# Fitting a minibinder to a leucine and an alanine-rich surface

A leucine at the end of a helix stands out at this site on the target, an antibiotic biosynthesis monooxygenase from Acetobacteraceae. The starting design, a 70-residue helical minibinder, gathers isoleucines around it and extends across a neighboring stretch rich in alanine.

Target sequence: MSERTAFVVIAEFVARPERMGDFLVECRADAASSVGLEPGCRSFDAVVPDDAPDHVVLYEVYDSAAAFAAHKATAHYARFAQAVAEMTVGTPVVRSCTRVG

Starting binder: QSLRDAIDALIEEIILNIEQFEKKLEKGKGSEEDEKKAARAFQKKELAYLDKFLKNNGLTFEEFLRLAAQ

Predicted structure:
Amino acid sequence: MSERTAFVVIAEFVARPERMGDFLVECRADAASSVGLEPGCRSFDAVVPDDAPDHVVLYEVYDSAAAFAAHKATAHYARFAQAVAEMTVGTPVVRSCTRVG
Amino acid sequence: QSLRDAIDALIEEIILNIEQFEKKLEKGKGSEEDEKKAARAFQKKELAYLDKFLKNNGLTFEEFLRLAAQ
């Protein structure tokens, strides 16, 4: 339960070509909702790799695994999950990570 | 005035509900299946609560988020 220990999630999505703009709106909404409404979400960044402009990578930092589980139970996560199903292709790559620096 | 007060109250309640649910997960020793069931029930309640608020106040979710961020 150390506030210095972090539970990190990296999630990568490939947007449908015609939906990338809409998907970015949804990613920004998920980021803002998570930071603004979840006491256990420390930060939530959405980035687009310069060499993969149809990809979005989310770098999410939570207090704990329980905080990430709570994130997945929020109303705003449910809305984001629907956007993923509608606007992306393939299976998202989601990894929990140990922060080493 | 009254819409802003209602939004502030909703935000506070959402934050508290999520915090309480997170603490429940930290303390619980339920099976993975029990935790998934609890998460689905929590999510269903939160979605219904938010959707009702948005409908009653003529807001989209995007408008709510903008107001929540101030």

All structures and binding effects here are computed, and none has been tested experimentally. Each candidate makes replacements in the reference, the best binder so far, and is judged against it.

## Around the target's Leu37 and Ala73

On a first pass, I14V, I18W and E26M are predicted to hurt binding badly. In the binder's first helix, Ile14 and Ile18 lie against target Leu37, and Glu26 against target Ala66. The candidate has no reliable placement on the target. Tryptophan may be too bulky at position 18, which also meets target Glu38 and Thr74.

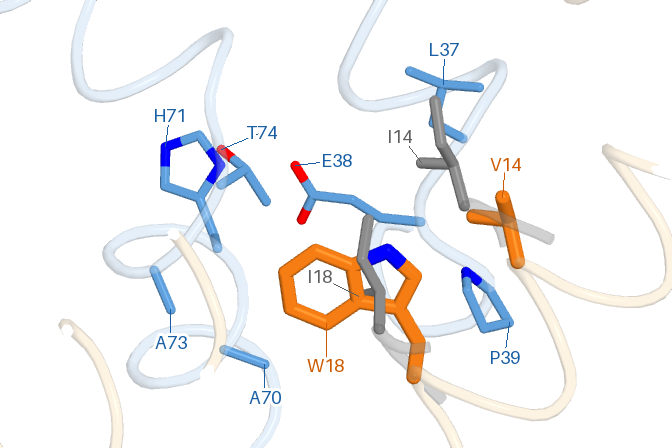
I18W and I14V near target Leu37, Glu38 and Thr74, with old side chains gray, new ones orange and target residues blue. Throughout, dashed lines are the polar contacts of just the one model drawn; the text goes by what most predictions agree on, which may be fewer bonds.

Introduced together, I15L, A39L and E62H give a severely compromised predicted affinity. Binder Ile15 normally covers target Leu37 and Pro39, Ala39 grazes target Ala73, and Glu62 sits near the target's like-charged Glu26. The new binding geometry is uncertain, so contacts cannot explain the loss.

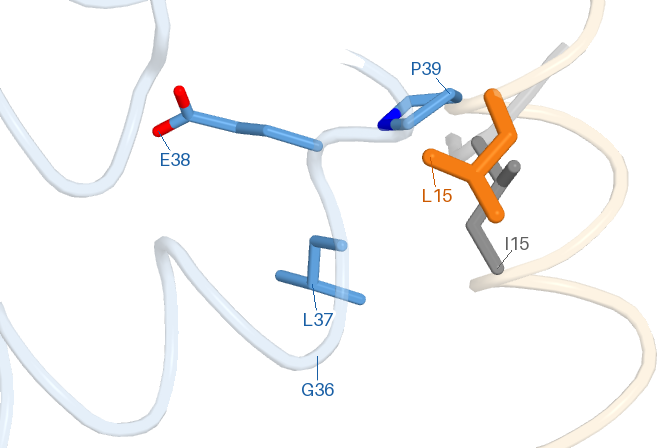
I15L, overlaid on the reference pose, beside target Leu37 and Pro39.

With I15N, E26M and F42V, the modeled association is far weaker than the reference's. Binder Met26 and Val42 still meet target Ala66 and Ala73, respectively, but Asn15 gives up target Leu37 and retains only Pro39. Binder Ile18 also leaves that leucine, so poorer nonpolar coverage may contribute.

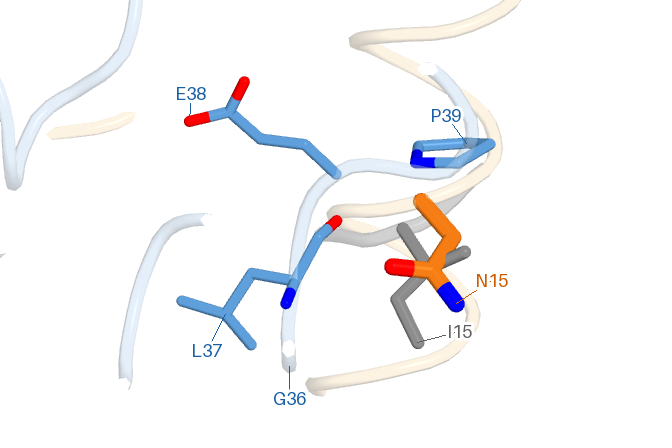
I15N beside target Gly36 through Pro39.

Should I18T, E22D and Q43R be adopted, the target is expected to be held much more weakly. No dependable complex emerges. Binder Ile18 loses bulk beside target Leu37, and Glu22 shortens but stays negative near target Asp63. In the second helix, Gln43 hydrogen-bonds to the backbone of target Lys72 and Thr74, a geometry that the longer arginine may not reproduce.

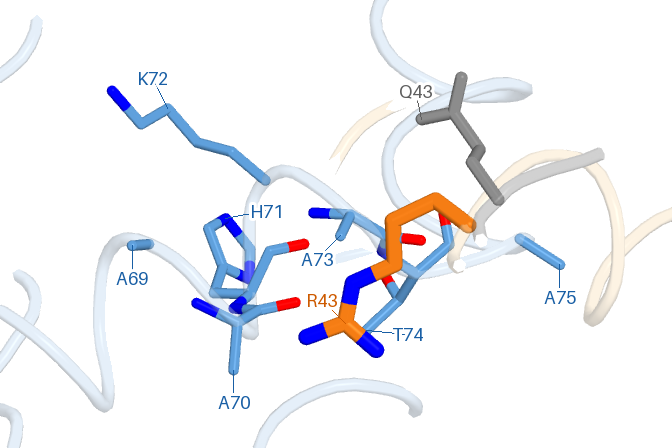
Q43R, overlaid on the reference pose, near target Lys72, Ala73 and Thr74.

Applied to this binder, I15R and A39V are predicted to be detrimental. Arg15 preserves the contacts with target Leu37 and Pro39 and adds a hydrogen bond to the target's Gly36 backbone, while Val39 settles against target Ala73. However, binder Ile18 loses target Leu37 and Glu38, and binder Glu19 loses target Pro39, perhaps outweighing those gains.

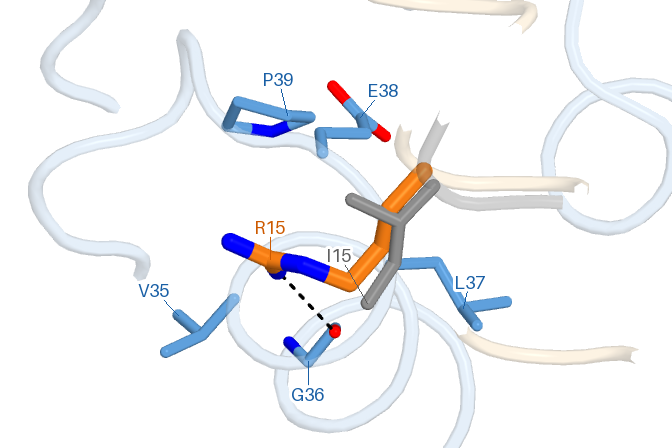
I15R with target Gly36, Leu37 and Pro39.

## Along the alanine-rich stretch

The affinity forecast for L25F, L47W and L65T is sharply down. Binder position 25 trades target Ala70 for Ala66, and position 47 trades target Ala78 for Arg79. In the third helix, Thr65 keeps leucine's contact with target Ala29. The rings may fit poorly, or threonine may bury too little, but the contacts do not settle it.

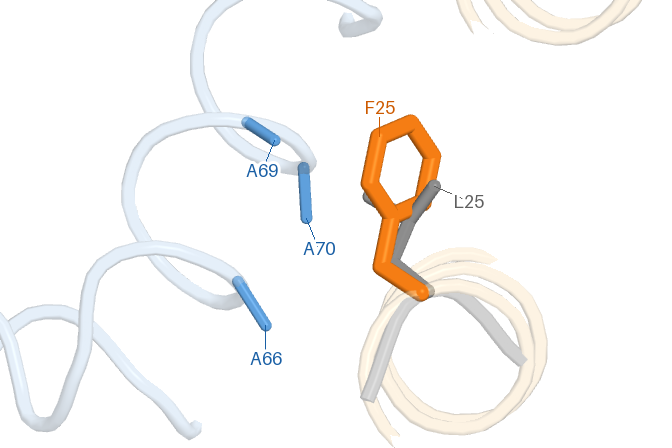
L25F with target Ala66, Ala69 and Ala70.

F21M with E46M appears, by prediction, to hurt binding greatly. Binder Phe21 lies across target Ala70 and Ala73, whereas Glu46 only skims target Ala75. The candidate's placement is unresolved. Small alanines leave room for a flat ring to lie close, and flexible methionine may be a poor substitute.

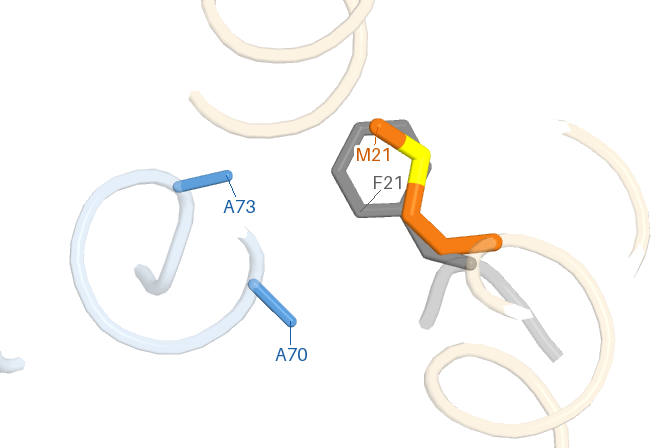
F21M, overlaid on the reference pose, beside target Ala70 and Ala73.

Introducing E22A, E26D and A39F leaves the computed affinity heavily compromised. The first two shorten binder side chains that rest on target Ala66, and the third puts a ring beside target Ala73. Crowding is plausible, although there is no trustworthy arrangement to inspect.

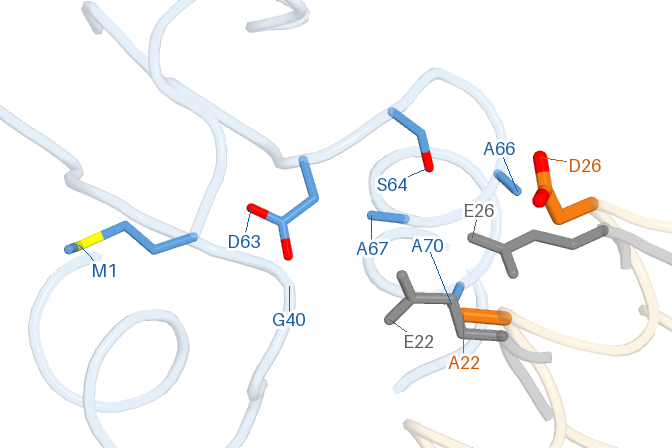
E22A and E26D near target Asp63, Ser64 and Ala66.

In the I14W and A39Y candidate, predicted binding is far weaker than in the reference. Large aromatics replace the isoleucine on target Leu37 and the alanine near target Ala73. Either could hold the surfaces apart, and no convincing fit is found.

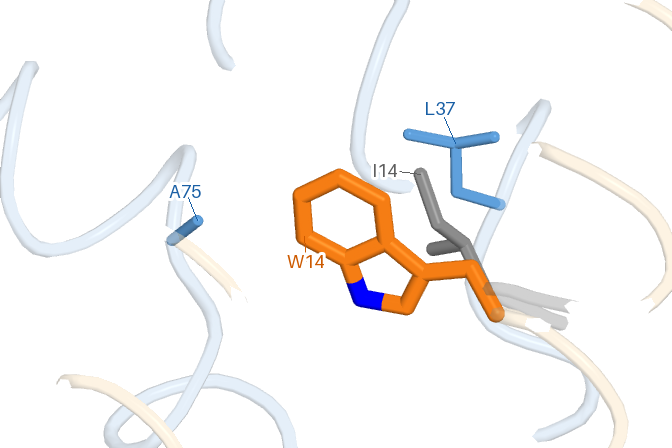
I14W, overlaid on the reference pose, with target Leu37 and Ala75.

Adopting E26I and L50F is expected to loosen the hold on the target. Binder Ile26 stays on target Ala66, and Phe50 makes fuller contact with target Ala75 than leucine does, while binder Glu22 loses target Ala70. The cause is unclear, but added hydrophobic contact evidently does not guarantee a better prediction.

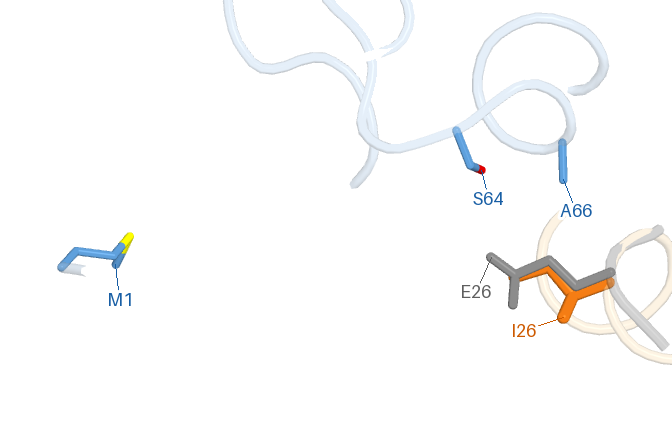
E26I near target Ser64 and Ala66.

## From the target's Pro39 loop to Arg79

I15E with L47Y is predicted to be highly detrimental. Binder position 15 brings a carboxylate toward nonpolar target Leu37 and Pro39, possibly also facing repulsion from target Glu38. Tyrosine enlarges the side chain that meets target Ala75 and Ala78. With the bound orientation uncertain, either could be responsible.

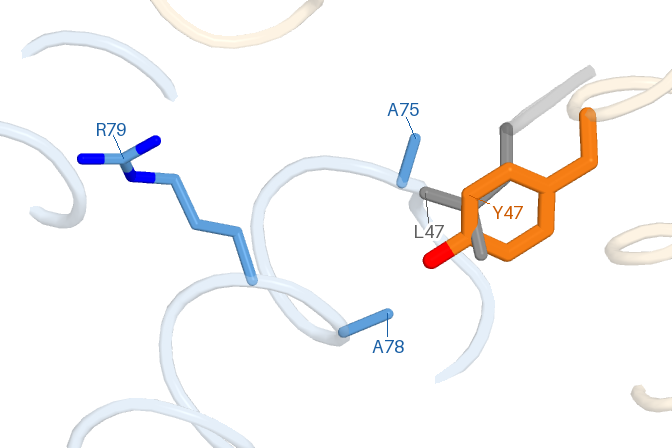
L47Y near target Ala75, Ala78 and Arg79.

For A39I, F42R and Q43E, estimated affinity falls steeply. All these binder positions face target Ala73, whose methyl group offers nothing to balance a charge. Glutamate also cannot donate hydrogen bonds to backbone carbonyls as glutamine can. These remain possible reasons, since no credible complex is obtained.

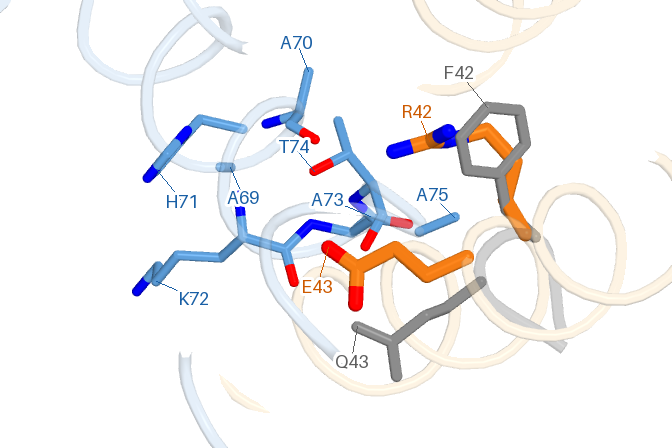
Q43E and F42R, overlaid on the reference pose, around target Lys72, Ala73 and Thr74.

I15F, E26L and F61V seem to hurt modeled binding severely. Position 15 grows beside target Leu37, position 26 turns nonpolar at target Ala66, and position 61 loses the ring that lies against target His76 and Arg79. The new contacts are too uncertain to separate these effects.

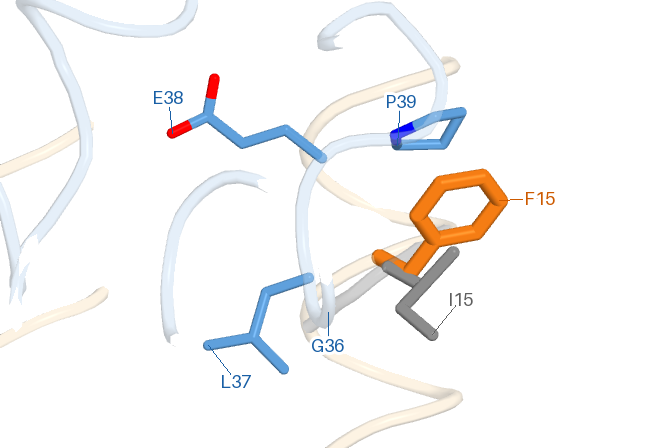
I15F, overlaid on the reference pose, beside target Leu37 and Pro39.

Once I15K, L25W and F61W are introduced, predicted affinity is greatly reduced. Binder Lys15 retains target Leu37 and Pro39, Trp61 adds target Ala75, and Trp25 shifts from target Ala70 to Ala66, as Phe25 does. Binder Glu19 loses target Pro39, but these modest changes do not account for so large a drop.

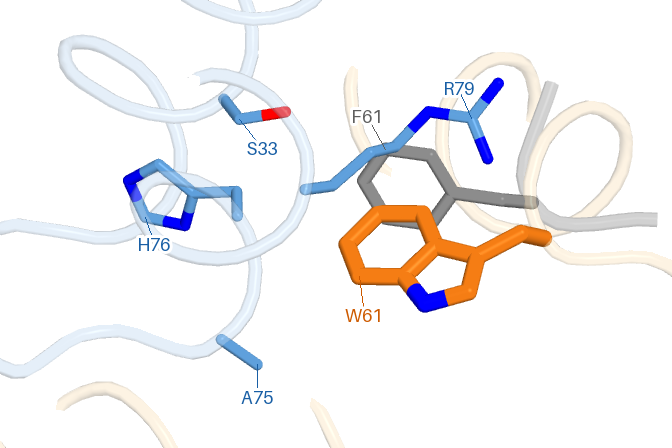
F61W with target Ala75, His76 and Arg79.

## Near the target's Asp63 and Glu26

With I11V, E22A and E62L, the computed association is stronger than in the reference, which is still the starting binder. Val11 keeps the contact with target Leu37. Ala22 gives up close packing on target Ala66, Ala67 and Ala70 but removes a negative charge near target Asp63. Leu62 removes another near target Glu26 and rests on target Val25, while the binder's own Glu26 gains a hydrogen bond to target Ser64.

Reduced repulsion is a reasonable inference, though no replacement is isolated, and E22A also appears in an earlier losing combination. All three carry forward in the new reference.

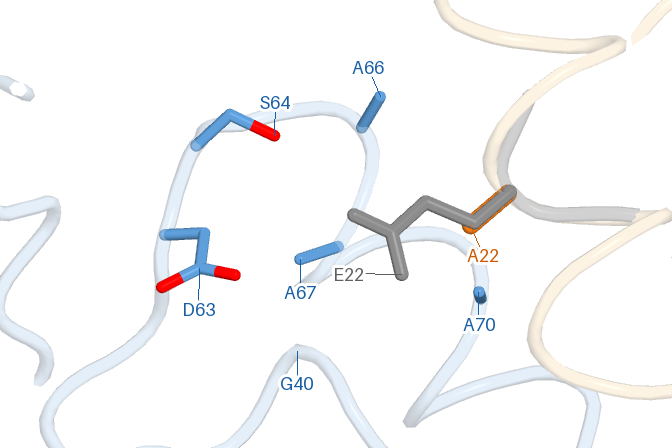
E22A near target Asp63, Ala66, Ala67 and Ala70.

Should F21V and E26S be added, the target is predicted to be held far more weakly. Binder Val21 reaches target Ala70 but no longer Ala73. Ser26 loses the hydrogen bond to target Ser64 and scarcely reaches Ala66, and binder Val11 leaves target Leu37. Both new side chains may simply be too short.

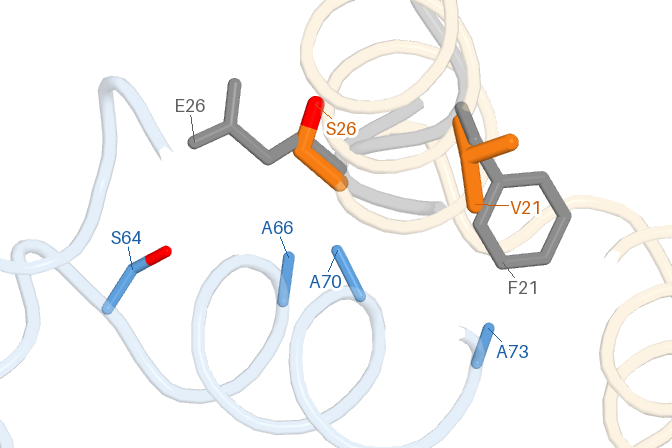
F21V and E26S with target Ser64, Ala66, Ala70 and Ala73.

## Around the target's Ala75 and Gly36

Applied to the reference, L25G, F61M and L65F are predicted to impair binding. Binder Phe65 leaves target Ala29, keeps Ser33 and gains Leu37, Ala75, His76 and Arg79. Against that, Met61 loses target His76, Gly25 loses target Ala69, and the hydrogen bond to target Ser64 disappears. Glycine may also destabilize the first helix.

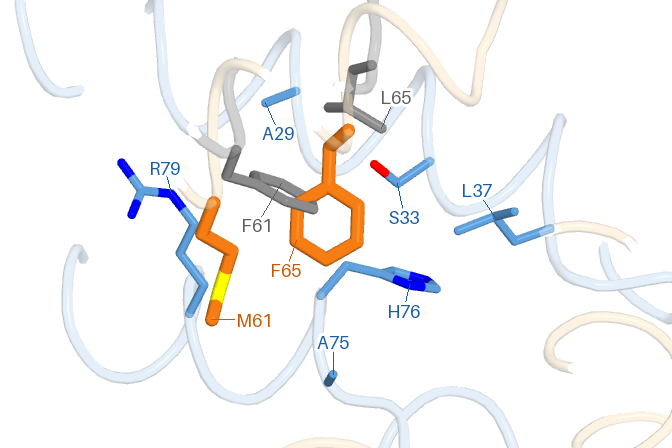
L65F and F61M among target Ala29, Ser33, His76 and Arg79.

The affinity estimate for A39P, L47Y and L62M is far down, with no well-defined complex. In the reference, these positions face target Ala73, Ala75 and Val25, respectively. Proline lacks the backbone hydrogen-bond donor a helix needs and may distort the binder's second helix, where tyrosine also adds bulk.

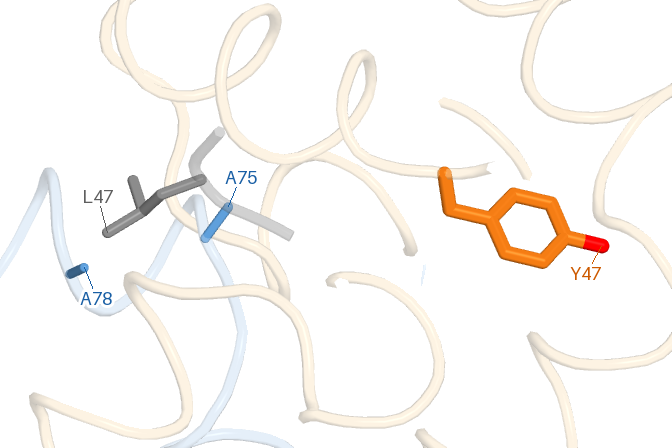
L47Y, overlaid on the reference pose, beside target Ala75 and Ala78.

I15R with L47V appears to help predicted binding, and both carry forward. Binder Arg15 keeps isoleucine's contacts with target Leu37 and Pro39 and hydrogen-bonds to the target's Gly36 backbone. Val47 retains target Ala75 and releases Ala78, while binder Ile18 loses target Leu37.

Arginine's long stem can pack while its tip reaches a backbone carbonyl. Yet the same bond forms in the losing I15R and A39V candidate, so the partner replacement or the changed reference probably matters.

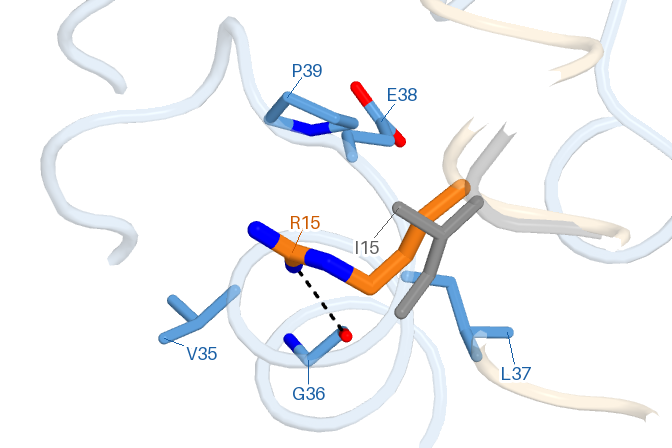
I15R beside target Gly36, Leu37 and Pro39.

## The interface as a whole

The best design carries I11V, I15R, E22A, L47V and E62L and is predicted to bind better than the start, with a confidently modeled interface.

Final binder: QSLRDAIDALVEEIRLNIEQFAKKLEKGKGSEEDEKKAARAFQKKEVAYLDKFLKNNGLTFLEFLRLAAQ

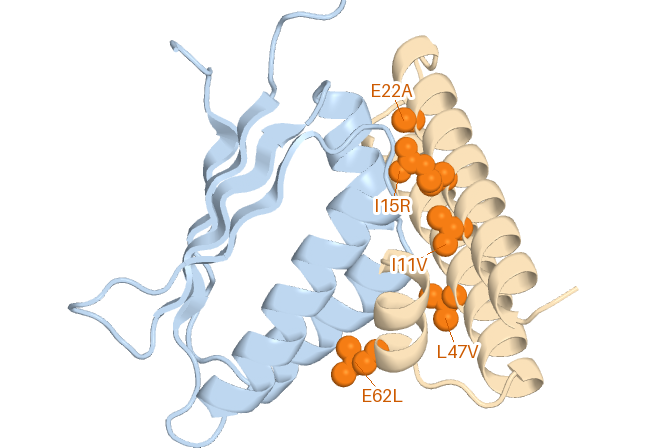
The final complex, with the target pale blue, the binder pale orange and side chains that differ from the start as orange spheres.

Because replacements always come in groups, preferences at single positions are inferences. The predictions favor branched nonpolar side chains at binder positions 11 and 14 against target Leu37, and at 18 against target Glu38 and Thr74. They favor Phe21, Leu25 and Phe42 over the target's alanines, Phe61 against target His76 and Arg79, and Leu65 against target Ala29 and Ser33. Polar anchoring goes to the target's backbone, through binder Gln43 and through Arg15 when accompanied by a compact Val47.

They also favor uncharged residues at binder positions 22 and 62, near the target's acidic side chains, while keeping binder Glu26. They count against combinations that replace the binder's small Ala39, remove the rings at 21, 42 or 61, or put large aromatics at 14, 15, 18, 25 or 47.